# Designing a Minibinder Against EngB

The target is the probable GTP-binding protein EngB from *Rhodopseudomonas palustris*.

Target sequence: MTDAINPTLIERGRKVFAGDWHFIWASPSIETLPPMAGIEVAFAGRSNVGKSSLINALTGRNALARTSNTPGRTQELIFFDGPTDAGLRLVDMPGYGYAAASKAKVASWTSLIHKFLQGRATLARVYVLIDGRHGLKDVDLDILKTLDKSAVSYQIVFTKADQVKAAELEQRIAATKTVLAKHPAAFPELLMTSSRTGAGMPELRAAMIRLLDERGA

Starting binder: MKSAREELIEALVEAFLKETGFTREQLEAHFSSLSDEELAEFVEVQAEYISMSEVAEVFKKFKRR

Co-folded model of the target and the binder:
Amino acid sequence: MTDAINPTLIERGRKVFAGDWHFIWASPSIETLPPMAGIEVAFAGRSNVGKSSLINALTGRNALARTSNTPGRTQELIFFDGPTDAGLRLVDMPGYGYAAASKAKVASWTSLIHKFLQGRATLARVYVLIDGRHGLKDVDLDILKTLDKSAVSYQIVFTKADQVKAAELEQRIAATKTVLAKHPAAFPELLMTSSRTGAGMPELRAAMIRLLDERGA
Amino acid sequence: MKSAREELIEALVEAFLKETGFTREQLEAHFSSLSDEELAEFVEVQAEYISMSEVAEVFKKFKRR
């Protein structure tokens, strides 16, 4: 298997994500995470990167994940389970780099995220969402350092790829790969997505199915 | 005699026992450890994602005190 474009993985991803995806729990602290079960993947990104839209497009749901319009409100890890027997759980991490957040809320966010990353054996990968129009920002690099130190595998997912010319996107991918070469926990392949058009969703689903096969076989 | 807080905790335990994989004892310990403010915030956050109709009347009593 050479990449996530395997047709069998694509079709299995389509079936799993067409099933019933539903909210189970919003955790305000590491002490109240749901018992570990199956394989978890998490989504991280700056506020307004399109994380909620991506999760909703991924699962075919209209409003499974919510975009907060209240600055600094969302500090919880939000857990969603998939269909019975899929063995896959999605975790929506609080947005980072939100300029209006108070110092106390930023410190609480950092503590929660650090403990989650270090303490959760079922967490197989963090999908770090980057706005395709802008590329990596300094705050993103800080998050990648945290993931590297925690030895948690992560993969970069460009969002809003439909708003970037193909040549510009290719240059941004190459530049990003150069940066990631210095990051030991980074998965080497990038994903390009648009929640508006659906582009890249089959590939993202397939990547998660591959993780299930590698972890749960 | 059960307080409004105790009634709320019991309702929350029942609401989350089936879906989360927690034991009853774990949910009871968690909710009991929260301040009144934290407990109210917990309910309000969950209600953004799922119907909390089963706890609504008890939650109203809890908030009024």

Every structure and outcome below is a computed prediction, with no binding measurement behind it.

## 1. V45R+E48Q

The starting binder is the first template. On its third helix, Val45 lies against target Glu76, while Glu48 forms a salt bridge with target Arg73 and a backbone hydrogen bond to target Arg66.

The candidate ranks lower and is set aside. It has no reliably predicted binding position. Arginine may be too large for the valine's place, but the two mutations cannot be judged separately.

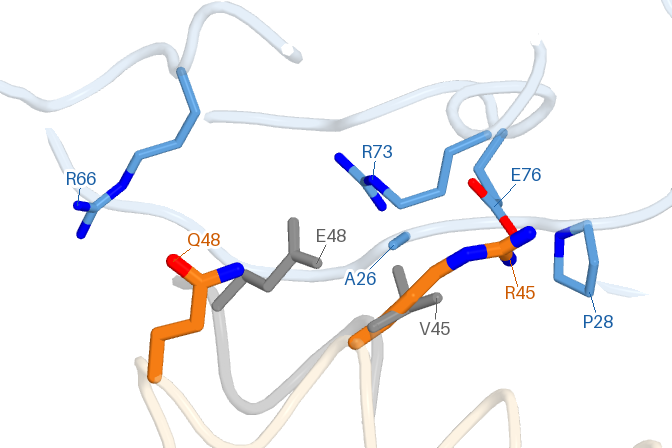
V45R+E48Q laid onto the template's pose, with old side chains gray, new ones orange and target residues, including Arg66, Arg73 and Glu76, blue. Here and below, any dashes link polar atoms that lie close in one sampled model; some don't hold up in repeat predictions, and the text doesn't count them.

## 2. F42E+I50L

Binder Phe42, in helix 3, rests on target Trp25, and Ile50, in the following loop, meets target Phe23.

This pair is inferior by the score and yields no dependable complex, so the template stays. A plausible cause is the carboxylate, which would be costly to bury against a tryptophan ring.

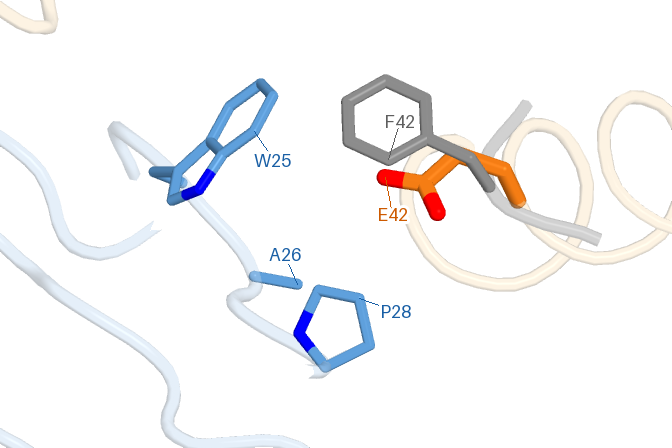
F42E beside target Trp25, Ala26 and Pro28.

## 3. Q46F+Y49R

In helix 3, Gln46 hydrogen-bonds to the backbone of target Ala26, and Tyr49 covers target Phe23, Arg66, Ile78 and Phe80.

The candidate ranks far lower, and its placement is uncertain. Either mutation could be responsible: a phenylalanine side chain cannot make that hydrogen bond, and arginine brings charge to a mostly nonpolar patch.

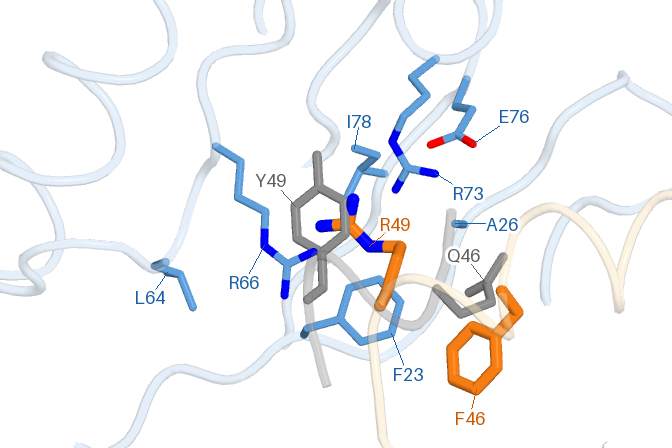
Q46F+Y49R among target Phe23, Ala26, Arg66 and Ile78.

## 4. E19N+E48R

Glu19, in helix 1, only grazes target His22, Ile24 and Asp81. Binder Glu48 is paired with target Arg73.

The result is superior by the score and becomes the template. Arg48 forms a salt bridge with target Glu76, despite lying near the like-charged Arg73, and Asn19 stays peripheral. Binder Tyr49 gains target Ala26, while binder Phe31 leaves target Trp25. The new charge pair may help, as may removing an acid near target Asp81.

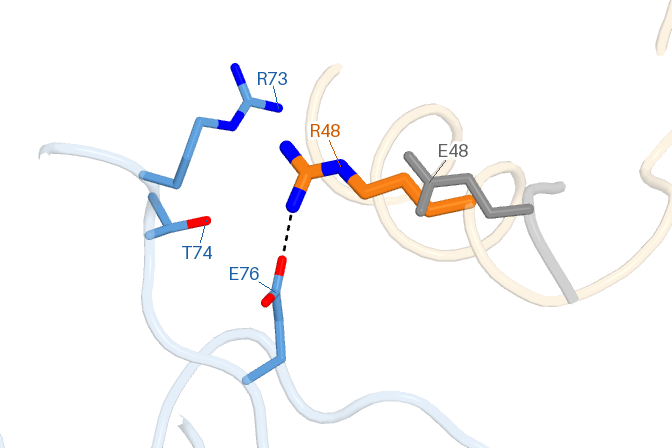
E48R with target Arg73, Thr74 and Glu76.

## 5. L34M

Leu34, in the loop between binder helices 2 and 3, makes no lasting contact with the target.

With methionine the design ranks far higher, and the mutation is carried forward. Met34 merely brushes target Pro28. Binder Phe31 returns to target Trp25, while the Arg48 salt bridge and Tyr49's contact with target Ala26 disappear. These contacts do not readily explain so large a gain; perhaps the flexible side chain lets the helices settle differently.

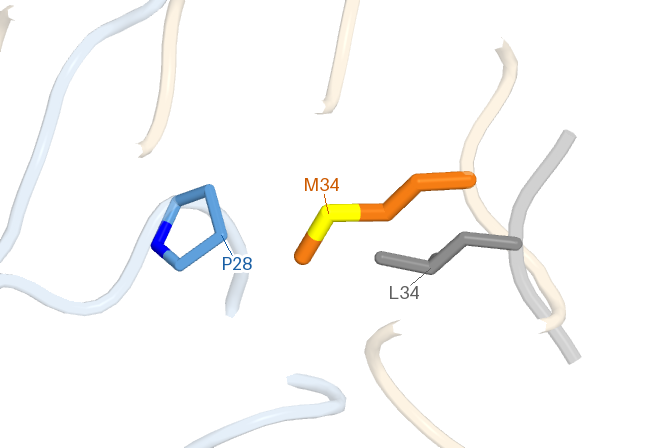
L34M near target Pro28.

## 6. H30F+F31T

In helix 2, His30 touches target Thr32 and Phe31 touches target Trp25.

By the score, the candidate is far inferior. The binder shifts, and although Phe30 reaches target Trp25, Thr32 and Leu33, Thr31 finds no stable partner. A ring gained at position 30 apparently does not replace the one lost at 31.

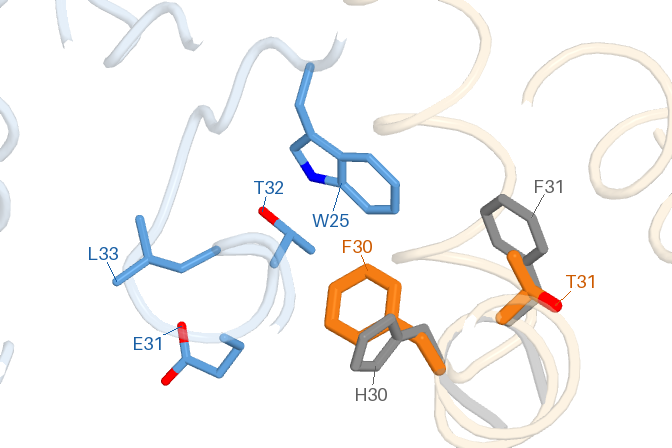
H30F+F31T near target Trp25, Thr32 and Leu33, with the template laid onto the new pose.

## 7. F22L+E41R

Binder Phe22, in the loop after helix 1, spans target Trp25, Leu33, Pro34 and Pro35. Glu41, in helix 3, skims target Arg73 and Thr74.

This design ranks far lower than the template. Leu22 keeps only target Trp25 and Pro35, and Arg41 meets target Pro28. Binder His30 gains contacts along target residues 33 to 35, but these may not make up for the missing ring.

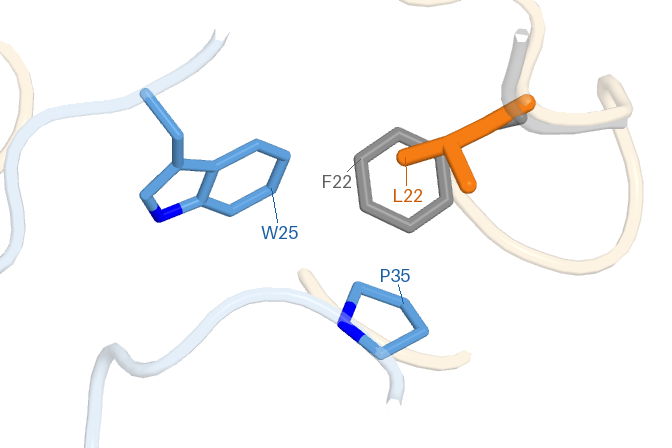
F22L with target Trp25 and Pro35, the template overlaid on the new pose.

## 8. G21F+E41P

Binder loop residue Gly21 lies just within reach of target Pro35, as Glu41 does of target Arg73 and Thr74.

The candidate is far inferior by the score, and no trustworthy arrangement emerges. The cause may lie in the binder's own fold: proline can disrupt helix 3, and the loop may need backbone angles that favor glycine.

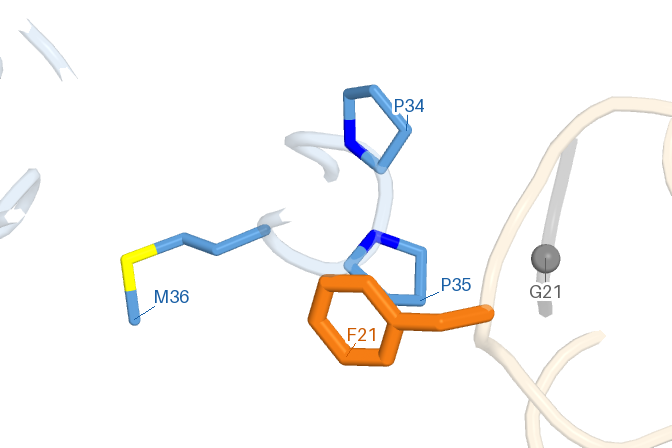
G21F laid onto the template's pose, beside target Pro34, Pro35 and Met36.

## 9. F16L+F42W

Phe16 in helix 1 and Phe42 in helix 3 both press on target Trp25, and Phe42 also meets target Pro28.

The pair ranks lower. Both replacements still touch Trp25, but the binder moves, Trp42 lacks the Pro28 contact, and binder Thr20 slides from target Trp25 to Ile24. The cluster around the tryptophan seems sensitive to shape as well as hydrophobicity.

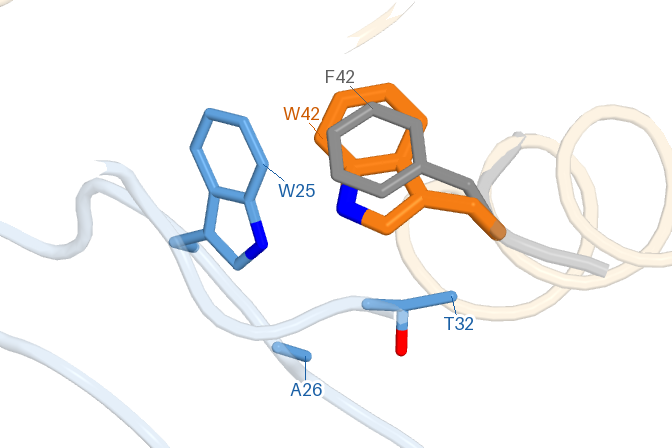
F42W near target Trp25, Ala26 and Thr32, with the template laid onto the new pose.

## 10. E41D+F42W

The mutation of Phe42, which contacts target Trp25 and Pro28, now accompanies a shortening of binder Glu41, at the fringe of target Arg73 and Thr74.

The score places this candidate far lower. Trp42 lies on target Trp25 and Thr32, and Asp41 grazes target Pro28. Binder Arg48 regains its salt bridge, so that bond alone is a poor guide to rank. Both candidates with Trp42 lose, suggesting excess bulk, though neither isolates it.

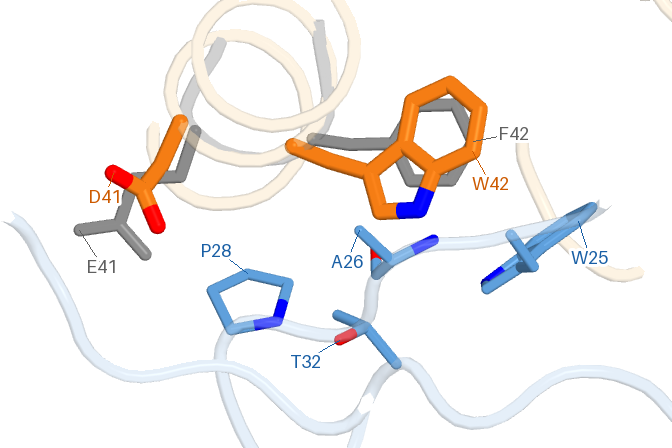
E41D+F42W with target Trp25, Pro28 and Thr32, the template overlaid on the new pose.

## 11. T20V+G21L

In the binder's first loop, Thr20 leans on target Trp25 and Gly21 lightly touches target Pro35.

The outcome is far inferior by the score. In a shifted complex, Val20 meets target Thr84, while Leu21 only skims target Ala37, Asp81, Thr84 and Arg89. As in candidate 8, replacing the glycine may distort the loop.

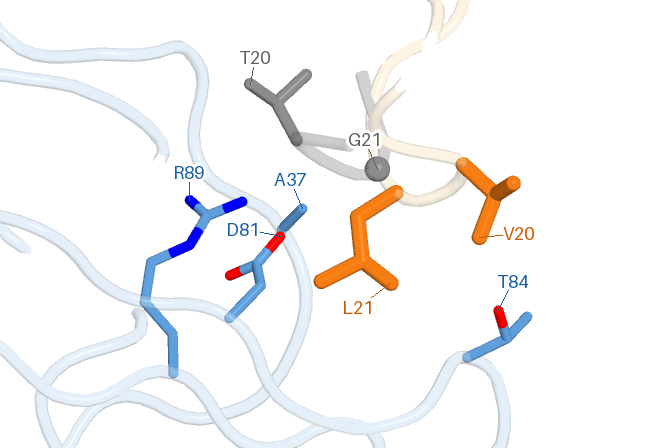
T20V+G21L near target Ala37, Asp81, Thr84 and Arg89, with the template laid onto the new pose.

## 12. F22L+Y49M

Binder Phe22 covers target Trp25 and residues 33 to 35. Binder Tyr49 contacts target Phe23, Ala65, Arg66, Ile78 and Phe80.

The candidate ranks far lower and cannot be placed with confidence. Losing two broad rings probably removes support from two parts of the site at once.

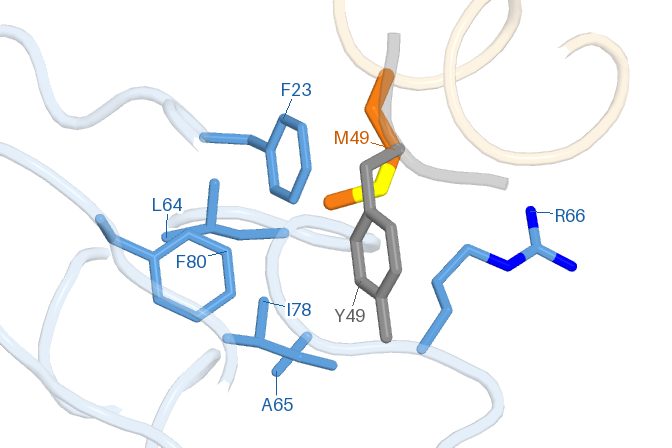
Y49M among target Phe23, Arg66, Ile78 and Phe80.

## 13. N19Q+F22E

Binder Asn19 has marginal contact with target Ile24 and Asp81, whereas Phe22 sits on the nonpolar patch formed by target Trp25, Leu33, Pro34 and Pro35.

Against the template, this design is far inferior by the score. The binder repositions, Gln19 hydrogen-bonds to the backbone of target Phe23, and Glu22 forms a salt bridge with target Arg89, retaining only Pro35 from the patch. The new polar bonds appear to be a poor exchange for aromatic packing.

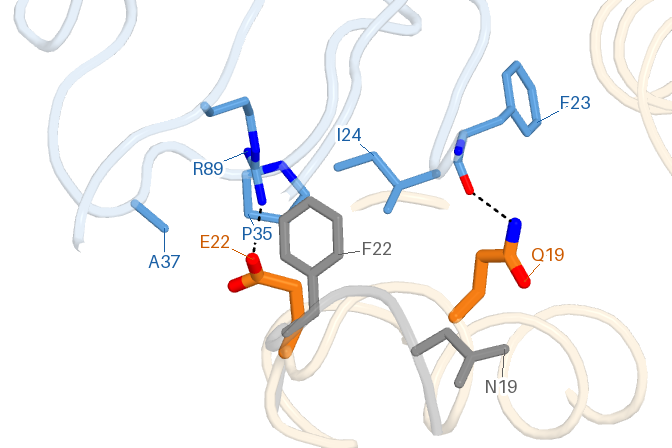
N19Q+F22E with target Phe23, Ile24, Pro35 and Arg89, the template overlaid on the new pose.

## 14. F22V+F42W

Binder Phe22 and Phe42 share target Trp25, the former extending to target residues 33 to 35 and the latter to target Pro28.

This combination ranks far lower. The pose changes, leaving Val22 with only target Pro35, while Trp42 touches target Trp25 and Thr32. A larger ring at one position seemingly cannot compensate for a smaller side chain at the other.

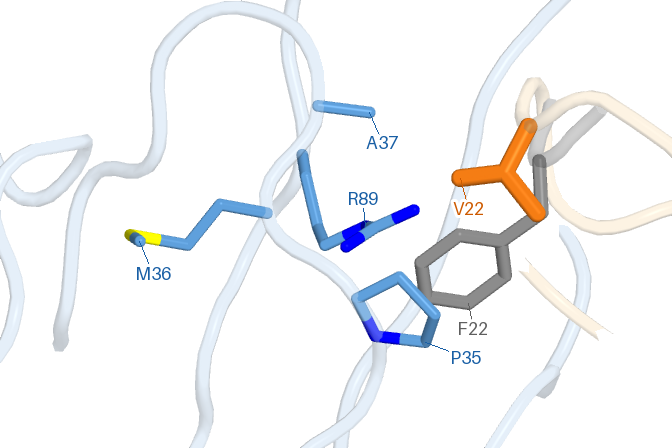
F22V near target Pro35, Met36, Ala37 and Arg89, with the template laid onto the new pose.

## 15. H30T+Q46N

His30, in helix 2, rests against target Thr32. Gln46, in helix 3, touches target Ala26 and hydrogen-bonds to its backbone.

Far superior by the score, this candidate becomes the template. Asn46 preserves both interactions with a shorter side chain, and Thr30 meets target Trp25 and Pro35. As the binder shifts, its Thr20 trades target Trp25 for Ile24, its Phe22 trades target Leu33 for Ile24 and Arg89, and its Phe42 leaves target Pro28. The smaller residues may permit a closer fit, although neither can be credited alone.

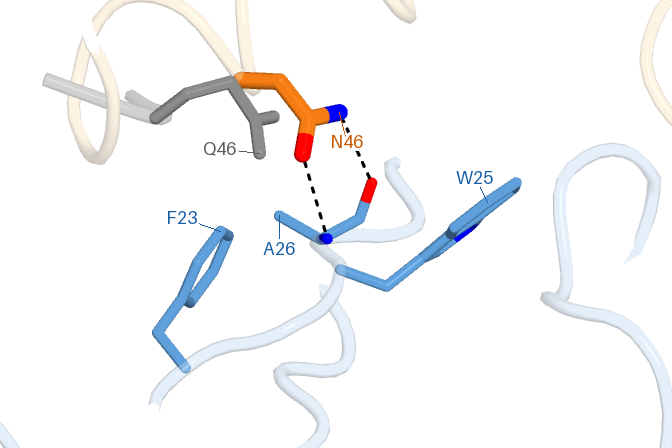
Q46N beside target Phe23, Trp25 and Ala26.

## 16. E7Q+R64G

Neither Glu7, in binder helix 1, nor Arg64, in helix 4, has a persistent target contact.

The candidate ranks about level with the template, which is retained. The replacements also stay clear of the target, consistent with these charges mattering little to predicted binding.

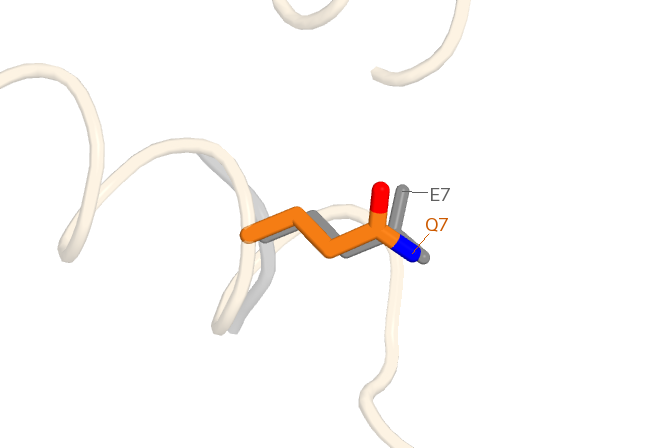
E7Q, with no target residue near enough to draw.

## 17. A29Q

Ala29 lies in binder helix 2 without a regular partner on the target.

The ranking is essentially unchanged, and the mutation is not adopted. Gln29 finds no partner either. Binder Phe22 loses its contact with target Trp25, suggesting that this particular contact is dispensable when the ring itself remains.

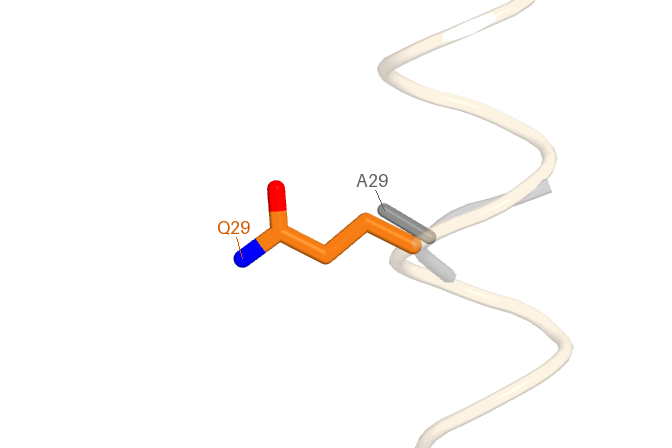
A29Q, with no target residue within drawing range.

## 18. E38Q+V45E

In helix 3, Glu38 touches target Thr32 and the like-charged target Glu31. Val45 lies against target Pro28 and Glu76.

The candidate ranks far lower. The binder shifts and Gln38 disengages. Glu45 forms salt bridges with target Arg66 and Arg73 but sits near target Glu76. Repulsion and lost packing may outweigh the new bridges. Together with candidate 1, this hints that position 45 suits a compact, uncharged residue.

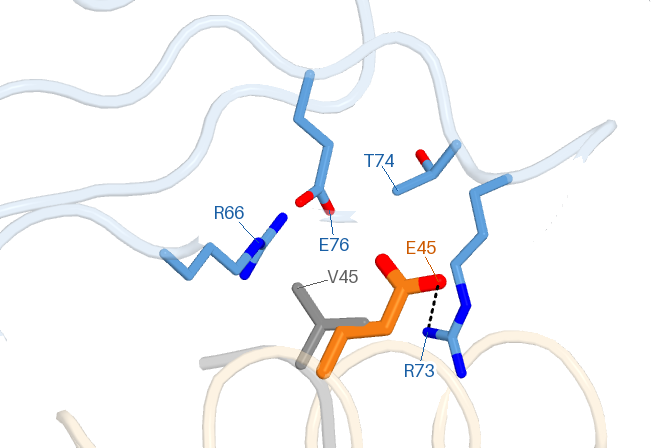
V45E near target Arg66, Arg73 and Glu76, with the template laid onto the new pose.

## The resulting design

The best design is candidate 15, which carries E19N+H30T+L34M+Q46N+E48R. It ranks far higher than the starting binder, and its interface is predicted with confidence.

Final sequence: MKSAREELIEALVEAFLKNTGFTREQLEATFSSMSDEELAEFVEVNARYISMSEVAEVFKKFKRR

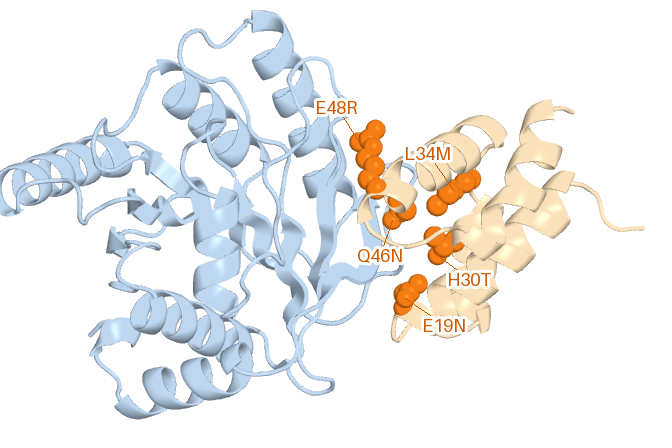
The final complex, with the target pale blue, the binder pale orange and side chains that differ from the start as orange spheres.

## What EngB wants from a binder

The predictions favor a largely nonpolar cradle around target Trp25, built from binder Phe16, Phe22, Leu27, Thr30, Phe31 and Phe42. Position 22 appears to need a broad ring, which also covers target Ile24, Pro34, Pro35 and Arg89. Binder Tyr49 and Ile50 supply a second patch at target Phe23, and a short amide at binder position 46 hydrogen-bonds to the backbone of target Ala26.

Elsewhere on the binder, they favor methionine at 34, the only gain traced to a single mutation, and more tentatively asparagine at 19, glycine at 21, valine at 45 and arginine at 48.

Most mutations come in pairs, so the cautions are inferences: avoid shrinking or charging the interface aromatics, enlarging Phe42 to tryptophan, placing charge at 45 or putting proline in helix 3. In these models, extra salt bridges do not rescue a design that gives up nonpolar packing.